# Mutating a helical minibinder against the Arp2/3 complex 41 kDa subunit

The starting design was a 63-residue minibinder that rested its second and third helices against strands and loops of the Arp2/3 complex 41 kDa subunit.

Target sequence: MEYNLGDNPVTSHSWNANRTQIAVIPNSNEVQIYKYEPNLSDWTLLDNLDQHGLLVTGIDWAPNTNRIVTCSADRNAYVWTIDDKGKWKPTLVLLRISRAATCVKWSPNEKKFAVGSGAQLISVCYFEVENDWWVSKHIKKPIRSTVTALDWHPNNMVLATGTADFRVRLFNVHMKEVDQCQKVKTEWDTDDTSVPNLVAEFTNSSRGGKFIHFTQI

Starting design: SSPYDILDKILKKYGGKKEKEALEEMYLEFNKLISEAEAAGYDLAELTKSLDEVADLIREARR

Modelled complex:
């Protein structure tokens, strides 16, 4: 069955927990939320997330907490929560980046998320309860190119990153503010303490980029 | 006018404000200015420092 979700091509999507709703980016600065209606055998538009000023470049729906994070070429990110009237409401994330955001992913336990950007850094973001804000910490070294891909290890601490210069890097992004366990060393850890957070680095400079997928760890 | 003239206007408009909503507006206006300055080919180094300062002000306003 083919369904028409509007006039623009869809560039990205994310599902809610039971896959009854889908968030789609129709090549736009807005995100559309659709619900499948079994009695109509069709999808209906529930909401339009219209806070970004430029193209939305990343979306991720956290299934357990039922929160959506979006990032955009406008250098902003928002965490969206549903209110008591069934409408999605944005909360600003203080990303502090100088270039377009490119991708975003929740950690598996949904207590933090990471945003990649053209600013040659990764923003790891959490809710700071004391100040009532989503805030970010930056990982800069040794990134020298646009971050284009993010994938979390199931342990909520190791983040795989891909950059436009064809490097794959693993960072330990343990945050004492939100992670209750001790920082875990991995079998990939480097002994080089001059580059904080860096766990490992891989390159395939003449063969195109490869990305390590954590589904089997 | 230059992005630094626009920056001065933003700083004057929001100078001394401590309300969360006003600081969010200031952050978003600075962020928009950075986007416009980049499109016009300006050096972003000093403008990006202002964004970090606004983010710090927002965090401290809630303590």
């Amino acid at each position: 069955m083919e369904y028409n979700l509007g006039d623009n091509p869809v560039t990205s999507h994310s599902w809610n927990a039971n896959r009854t709703q889908i968030a789609v980016i129709p090549n736009s600065n807005e995100v559309q939320i659709y619900k499948y209606e079994p009695n109509l055998s069709d999808w209906t538009l529930l909401d339009n997330l219209d806070q970004h000023g430029l193209l939305v470049t990343g979306i991720d729906w956290a299934p357990n907490t039922n929160r959506i994070v979006t990032c955009s070429a406008d250098r902003n990110a928002y965490v969206w929560t549903i209110d008591d009237k069934g409408k999605w409401k944005p909360t600003l994330v203080l990303l502090r980046i100088s270039r377009a955001a490119t991708c975003v992913k929740w950690s598996p336990n949904e207590k933090k998320f990471a945003v990649g950007s053209g600013a040659q850094l990764i923003s790891v973001c959490y809710f700071e309860v004391e100040n009532d804000w989503w805030v970010s910490k930056h990982i800069k070294k040794p990134i020298r190119s646009t971050v284009t891909a993010l994938d979390w290890h199931p342990n909520n601490m190791v983040l795989a990153t891909g950059t436009a210069d064809f490097r794959v890097r693993l960072f330990n992004v343990h945050m004492k503010e939100v992670d209750q366990c001790q920082k875990v060393k991995t079998e990939w850890d480097t002994d080089d303490t001059s580059v904080p957070n860096l766990v490992a680095e891989f390159t395939n400079s003449s063969r195109g980029g490869k990305f390590i997928h954590f589904t089997q760890i | 006018s230059s992005p630094y003239d626009i920056l001065d206007k933003i700083l004057k408009k929001y100078g001394g404000k401590k309300e969360k909503e006003a600081l969010e507006e200031m952050y978003l206006e600075f962020n928009k200015l950075i986007s416009e300055a980049e499109a016009a080919g300006y050096d972003l180094a000093e403008l990006t420092k202002s964004l970090d300062e606004v983010a710090d002000l927002i965090r401290e306003a809630r303590r």

On binder helix 2, K20, E24, Y27 and L28 lay along target L92, L94, D132 and W133, while N31, I34 and S35 gathered around target R75. On helix 3, T48 met target S98, D52 paired with target R96, and I58 and R62 leaned on target W133. All structures and binding effects here were computed, and none was tested experimentally.

## I58->L

The I58->L mutant was a poorer predicted binder than the starting design. Binder I58 had rested against target W133, and with leucine the complex could not be modeled reliably. Both side chains are hydrophobic and equal in size, so their branching may have mattered.

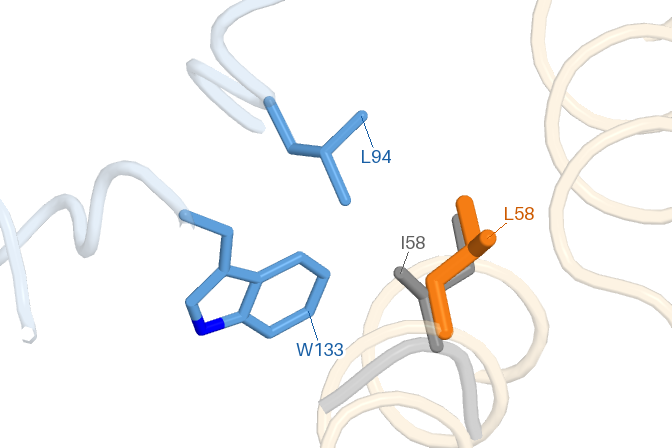
Binder I58->L beside target L94 and W133, with the old side chain gray, the new one orange and target residues blue. Only one of the repeated predictions is pictured each time, with dashes for its possible hydrogen bonds; only those that persist from model to model count as bonds in the text.

## R59->H

R59->H left predicted binding essentially unchanged, and the starting design remained the current lead. Arginine had formed a salt bridge with target E128 and touched target V135. Histidine only grazed target E128, and binder T48 lost contact with target S98, suggesting that these interactions contributed little.

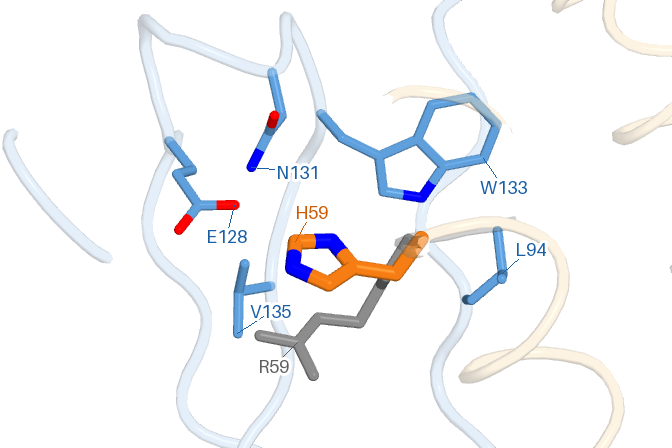
Binder R59->H with target L94, E128, N131, W133 and V135.

## K20->L

K20->L was predicted to weaken binding. Lysine had held target D132 through a salt bridge and a hydrogen bond to its backbone, while lying against target W133. The mutant had no dependable placement, plausibly because a leucine side chain can make neither polar interaction.

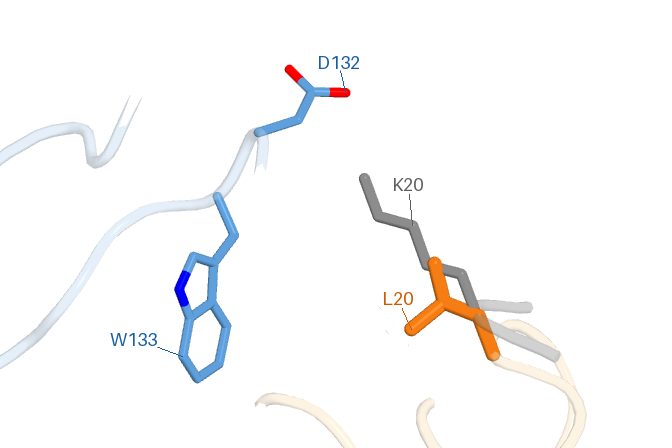
Binder K20->L near target D132 and W133.

## D52->E + R59->N

The predicted effect of D52->E + R59->N was negative. The original residues had formed salt bridges with target R96 and E128, respectively, and the mutant's docking was uncertain. Glutamate keeps the charge but reaches farther, which may have disturbed the pairing with target R96, though either mutation could have been responsible.

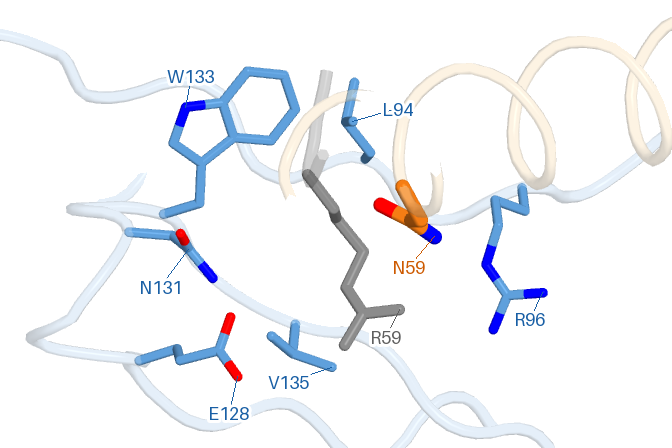
Binder R59->N among target L94, R96, E128, N131, W133 and V135.

## T48->F

T48->F gave a predicted gain and became the current lead. Threonine had touched target S98, whereas phenylalanine lay against both I97 and S98 of the target. The larger ring probably covered this loop more fully.

Elsewhere, binder R59 gained contact with target N131 and W133, and binder R63 paired with target D132. Binder K20 and E24 stopped touching target W133, and binder A55 lost its packing against target R96.

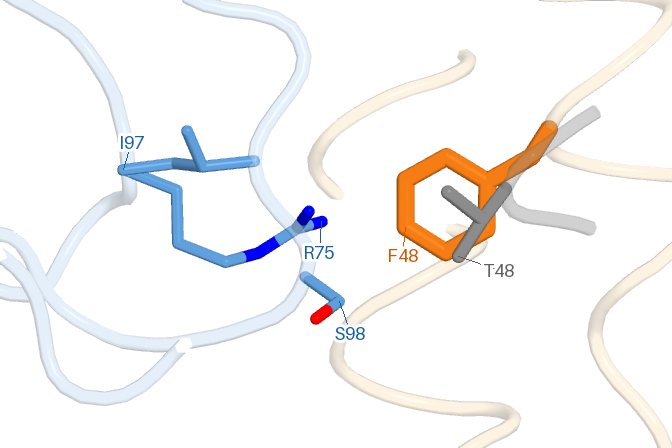
Binder T48->F beside target R75, I97 and S98.

## N31->A + D52->L

N31->A + D52->L produced a large predicted loss. In the current lead, N31 hydrogen-bonded to target R75, N76 and the backbone of target D74, while D52 paired with target R96. No reliable complex emerged for the mutant. Both mutations removed polar groups from a polar region, and this pair could not separate their costs.

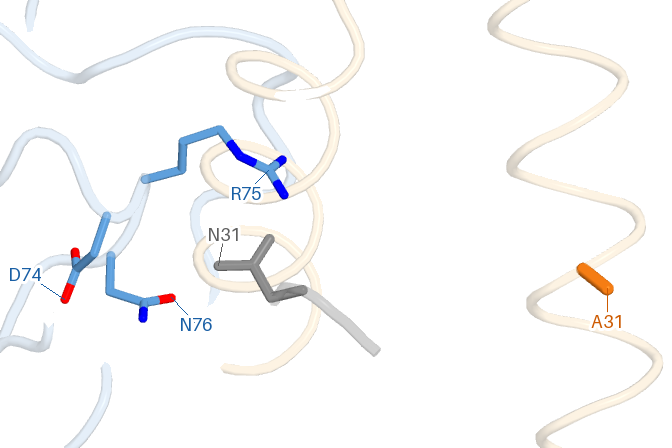
Binder N31->A, overlaid on the earlier design's pose, with target D74, R75 and N76.

## R62->S

With R62->S, the design was predicted to bind worse. R62 had no persistent target contact in the current lead, and serine only brushed target N131 and D132. The cost may have been indirect: binder R59 lost target N131 and binder R63 lost its salt bridge to target D132, although binder N31 gained packing against target R75.

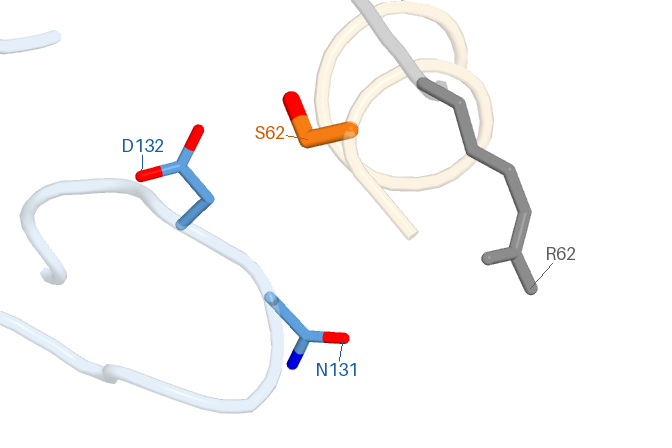
Binder R62->S near target N131 and D132.

## E24->I

E24->I was predicted to strengthen binding and joined F48 in the current lead. Glutamate had rested on target L92, while isoleucine met target W133. A branched hydrocarbon probably suited this nonpolar patch better than a carboxylate, which is costly to bury.

Binder I58 also gained contact with target W133, and target R75 picked up a salt bridge from binder E38 and packing from binder F48. In exchange, binder I34 drew away from target R75, and hydrogen bonds disappeared between binder Y27 and the target R96 backbone and between binder N31 and target N76.

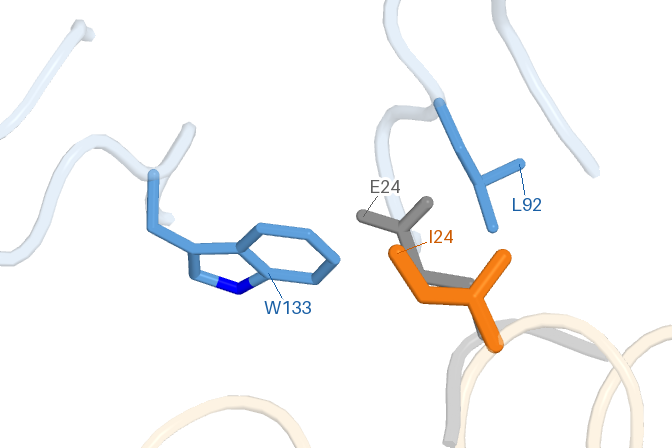
Binder E24->I with target L92 and W133.

## D52->L

D52->L alone made a far poorer predicted binder. Aspartate had formed a salt bridge with target R96, and the mutant could not be placed with confidence. Leucine offers nothing to balance arginine's charge, so this site appeared to need an acid. The same mutation may explain much of the earlier loss with N31->A.

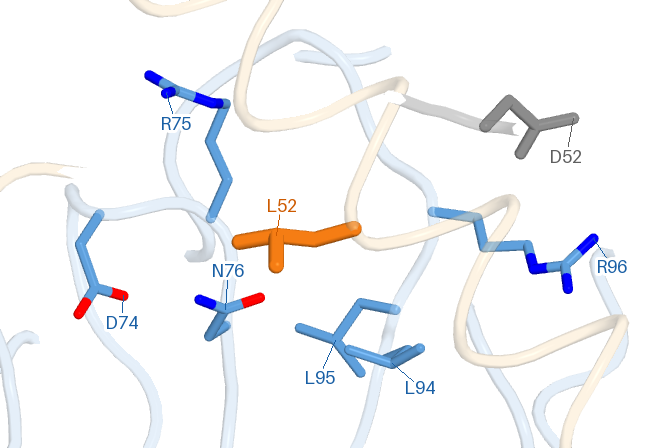
Binder D52->L, overlaid on the earlier design's pose, with target D74, R75, N76, L94, L95 and R96.

## I34->E + A55->Y

The predicted effect of I34->E + A55->Y was strongly negative. I34 had only skimmed target R75, and glutamate formed a salt bridge there. A55 had hydrogen-bonded through its backbone to target R96, whereas tyrosine pressed against target L94, R96 and W133 and bonded to the target S136 backbone.

Further contacts appeared elsewhere, but binder N31 and S35 lost their hydrogen bonds to target R75. Disruption of that network may have outweighed the additions, though the contacts did not settle the cause or which mutation was responsible.

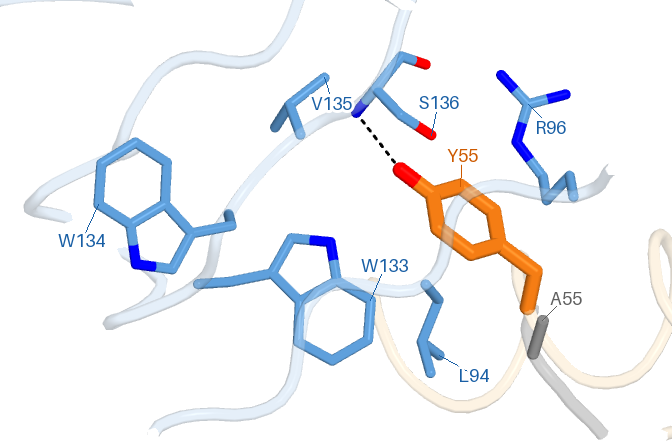
Binder A55->Y among target L94, R96, W133, W134, V135 and S136.

## Y27->F + F48->I

Y27->F + F48->I was predicted to bind far worse. Y27 had lain against target L94, and F48 against target R75 and S98. The mutant yielded no trustworthy arrangement. Losing the tyrosine hydroxyl, the ring at position 48, or both could have accounted for this.

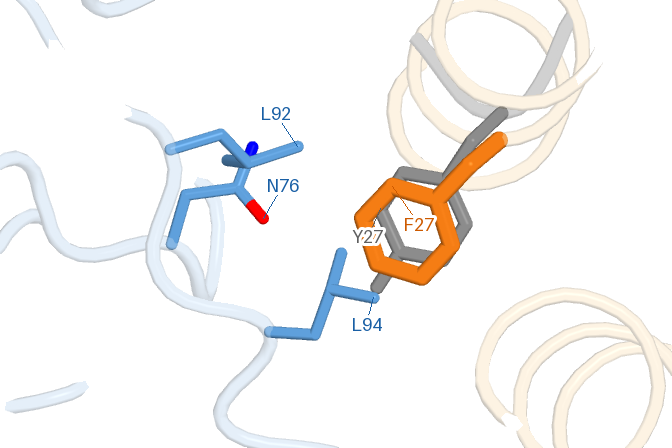
Binder Y27->F near target N76, L92 and L94.

## D56->E + I58->K

D56->E + I58->K brought a large predicted loss. In the current lead, D56 paired with target R96 and I58 touched target W133, but the mutant's binding mode was unresolved. A longer acid may have fitted poorly, and lysine may have put charge into a nonpolar contact. Neither effect was isolated.

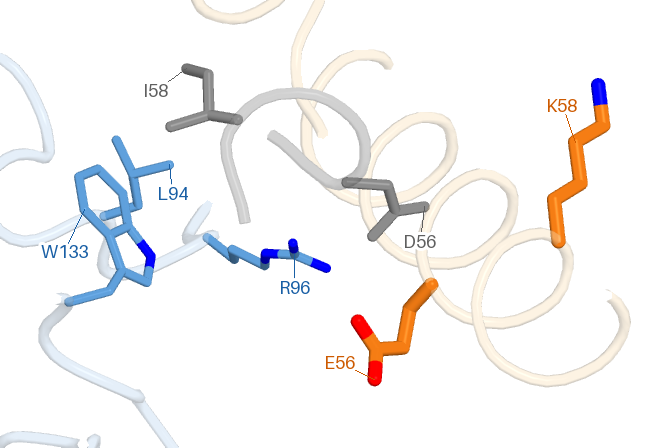
Binder D56->E + I58->K, overlaid on the earlier design's pose, with target L94, R96 and W133.

## F48->S

F48->S was predicted to weaken binding greatly. Phenylalanine had covered target R75 and S98, while serine kept no lasting target contact. Binder K20 gained a hydrogen bond to the target D132 backbone, which evidently did not compensate. Like the original threonine, serine seemed too small and polar to cover this surface well.

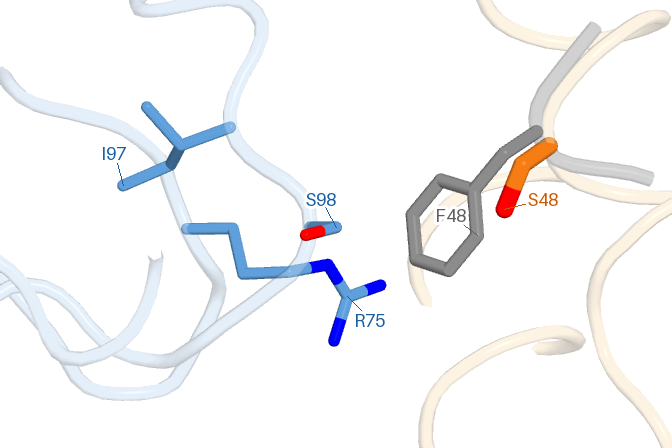
Binder F48->S beside target R75, I97 and S98.

## N31->H

The N31->H mutant was a much poorer predicted binder. Histidine preserved asparagine's hydrogen bonds with target R75 and added packing there, but lacked the bond to the target D74 backbone. The compact amide probably reached both partners with a geometry that the bulkier ring could not match.

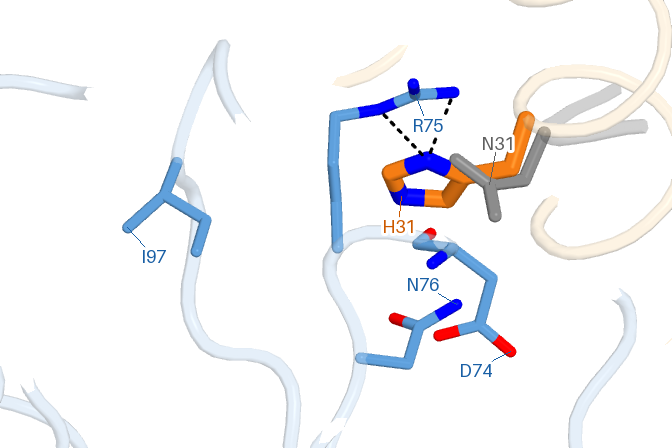
Binder N31->H with target D74, R75, N76 and I97.

## R59->D + R62->S

R59->D + R62->S had a positive predicted effect, and both mutations entered the current lead. R59 had touched target V135, whereas aspartate formed a salt bridge with target R96 and a hydrogen bond with target W133. S62 settled against that tryptophan, where R62 had lacked a stable contact. Binder K20 lost a hydrogen bond to the target N131 backbone.

Replacing a positive charge with a negative one near target R96 was a plausible explanation. However, R59->D was never tried alone, and R62->S had been unfavorable in an earlier lead, so the gain could be assigned only to the pair.

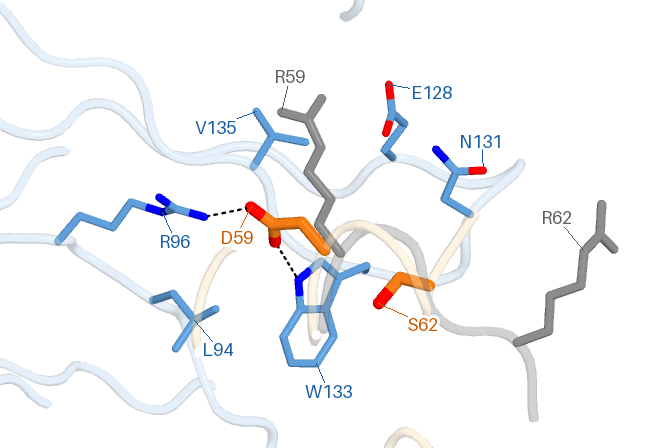
Binder R59->D + R62->S among target L94, R96, E128, N131, W133 and V135.

## D56->H

D56->H caused a large predicted loss. Aspartate's salt bridge with target R96 gave way to a glancing contact, and the backbone of binder A55 lost its hydrogen bond to the same arginine. Histidine is mostly neutral, so negative charge seemed to matter here even with binder D52 and D59 nearby.

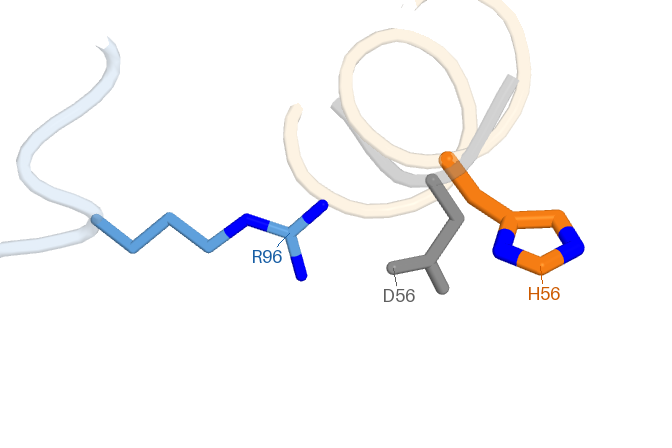
Binder D56->H beside target R96.

## Y27->F + I58->H

With Y27->F + I58->H, the design was predicted to bind much worse. Y27 had contacted target L94, and I58 had spanned target L94 and W133. Modeling found no convincing placement for the mutant. Histidine may have fitted the isoleucine site poorly, but Y27->F was present in both this and an earlier large loss, and its own effect remained unknown.

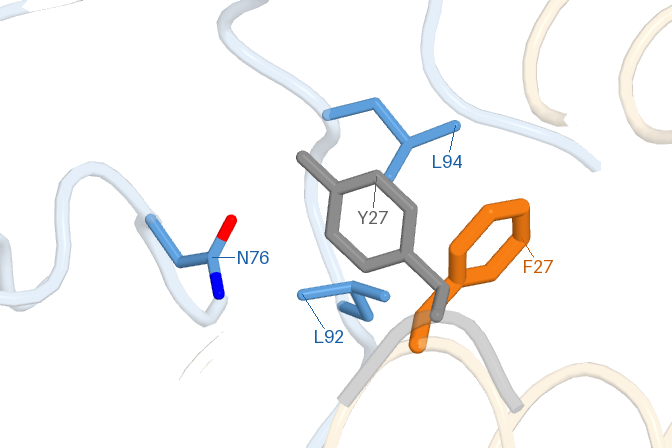
Binder Y27->F, overlaid on the earlier design's pose, with target N76, L92 and L94.

## The final design and what the predictions favor

The best design carried E24->I + T48->F + R59->D + R62->S. It was a far better predicted binder than the starting design, and its interface was modeled with confidence.

Final sequence: SSPYDILDKILKKYGGKKEKEALIEMYLEFNKLISEAEAAGYDLAELFKSLDEVADLIDEASR

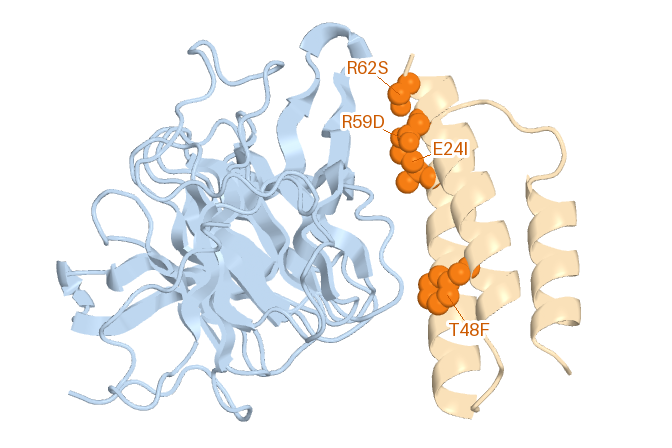
The final complex, with the target pale blue, the binder pale orange and side chains that differ from the start as orange spheres.

The predictions favor hydrophobic cover for target L92, L94 and W133, supplied by binder I24, Y27, L28 and I58, with binder K20 bonding to target D132 alongside. Around target R75, they favor a compact amide at binder position 31, a hydroxyl at 35, an acid at 38 and an aromatic ring at 48 that also reaches target S98. For target R96, they favor short acids at binder positions 52, 56 and 59, the last accompanied by serine at 62.

They disfavor removing the charge at binder positions 20, 52 or 56, a small polar residue at 48, histidine at 31, and even leucine in place of I58. Added contacts also appear to be a poor trade when they come at the expense of the hydrogen bonds around target R75.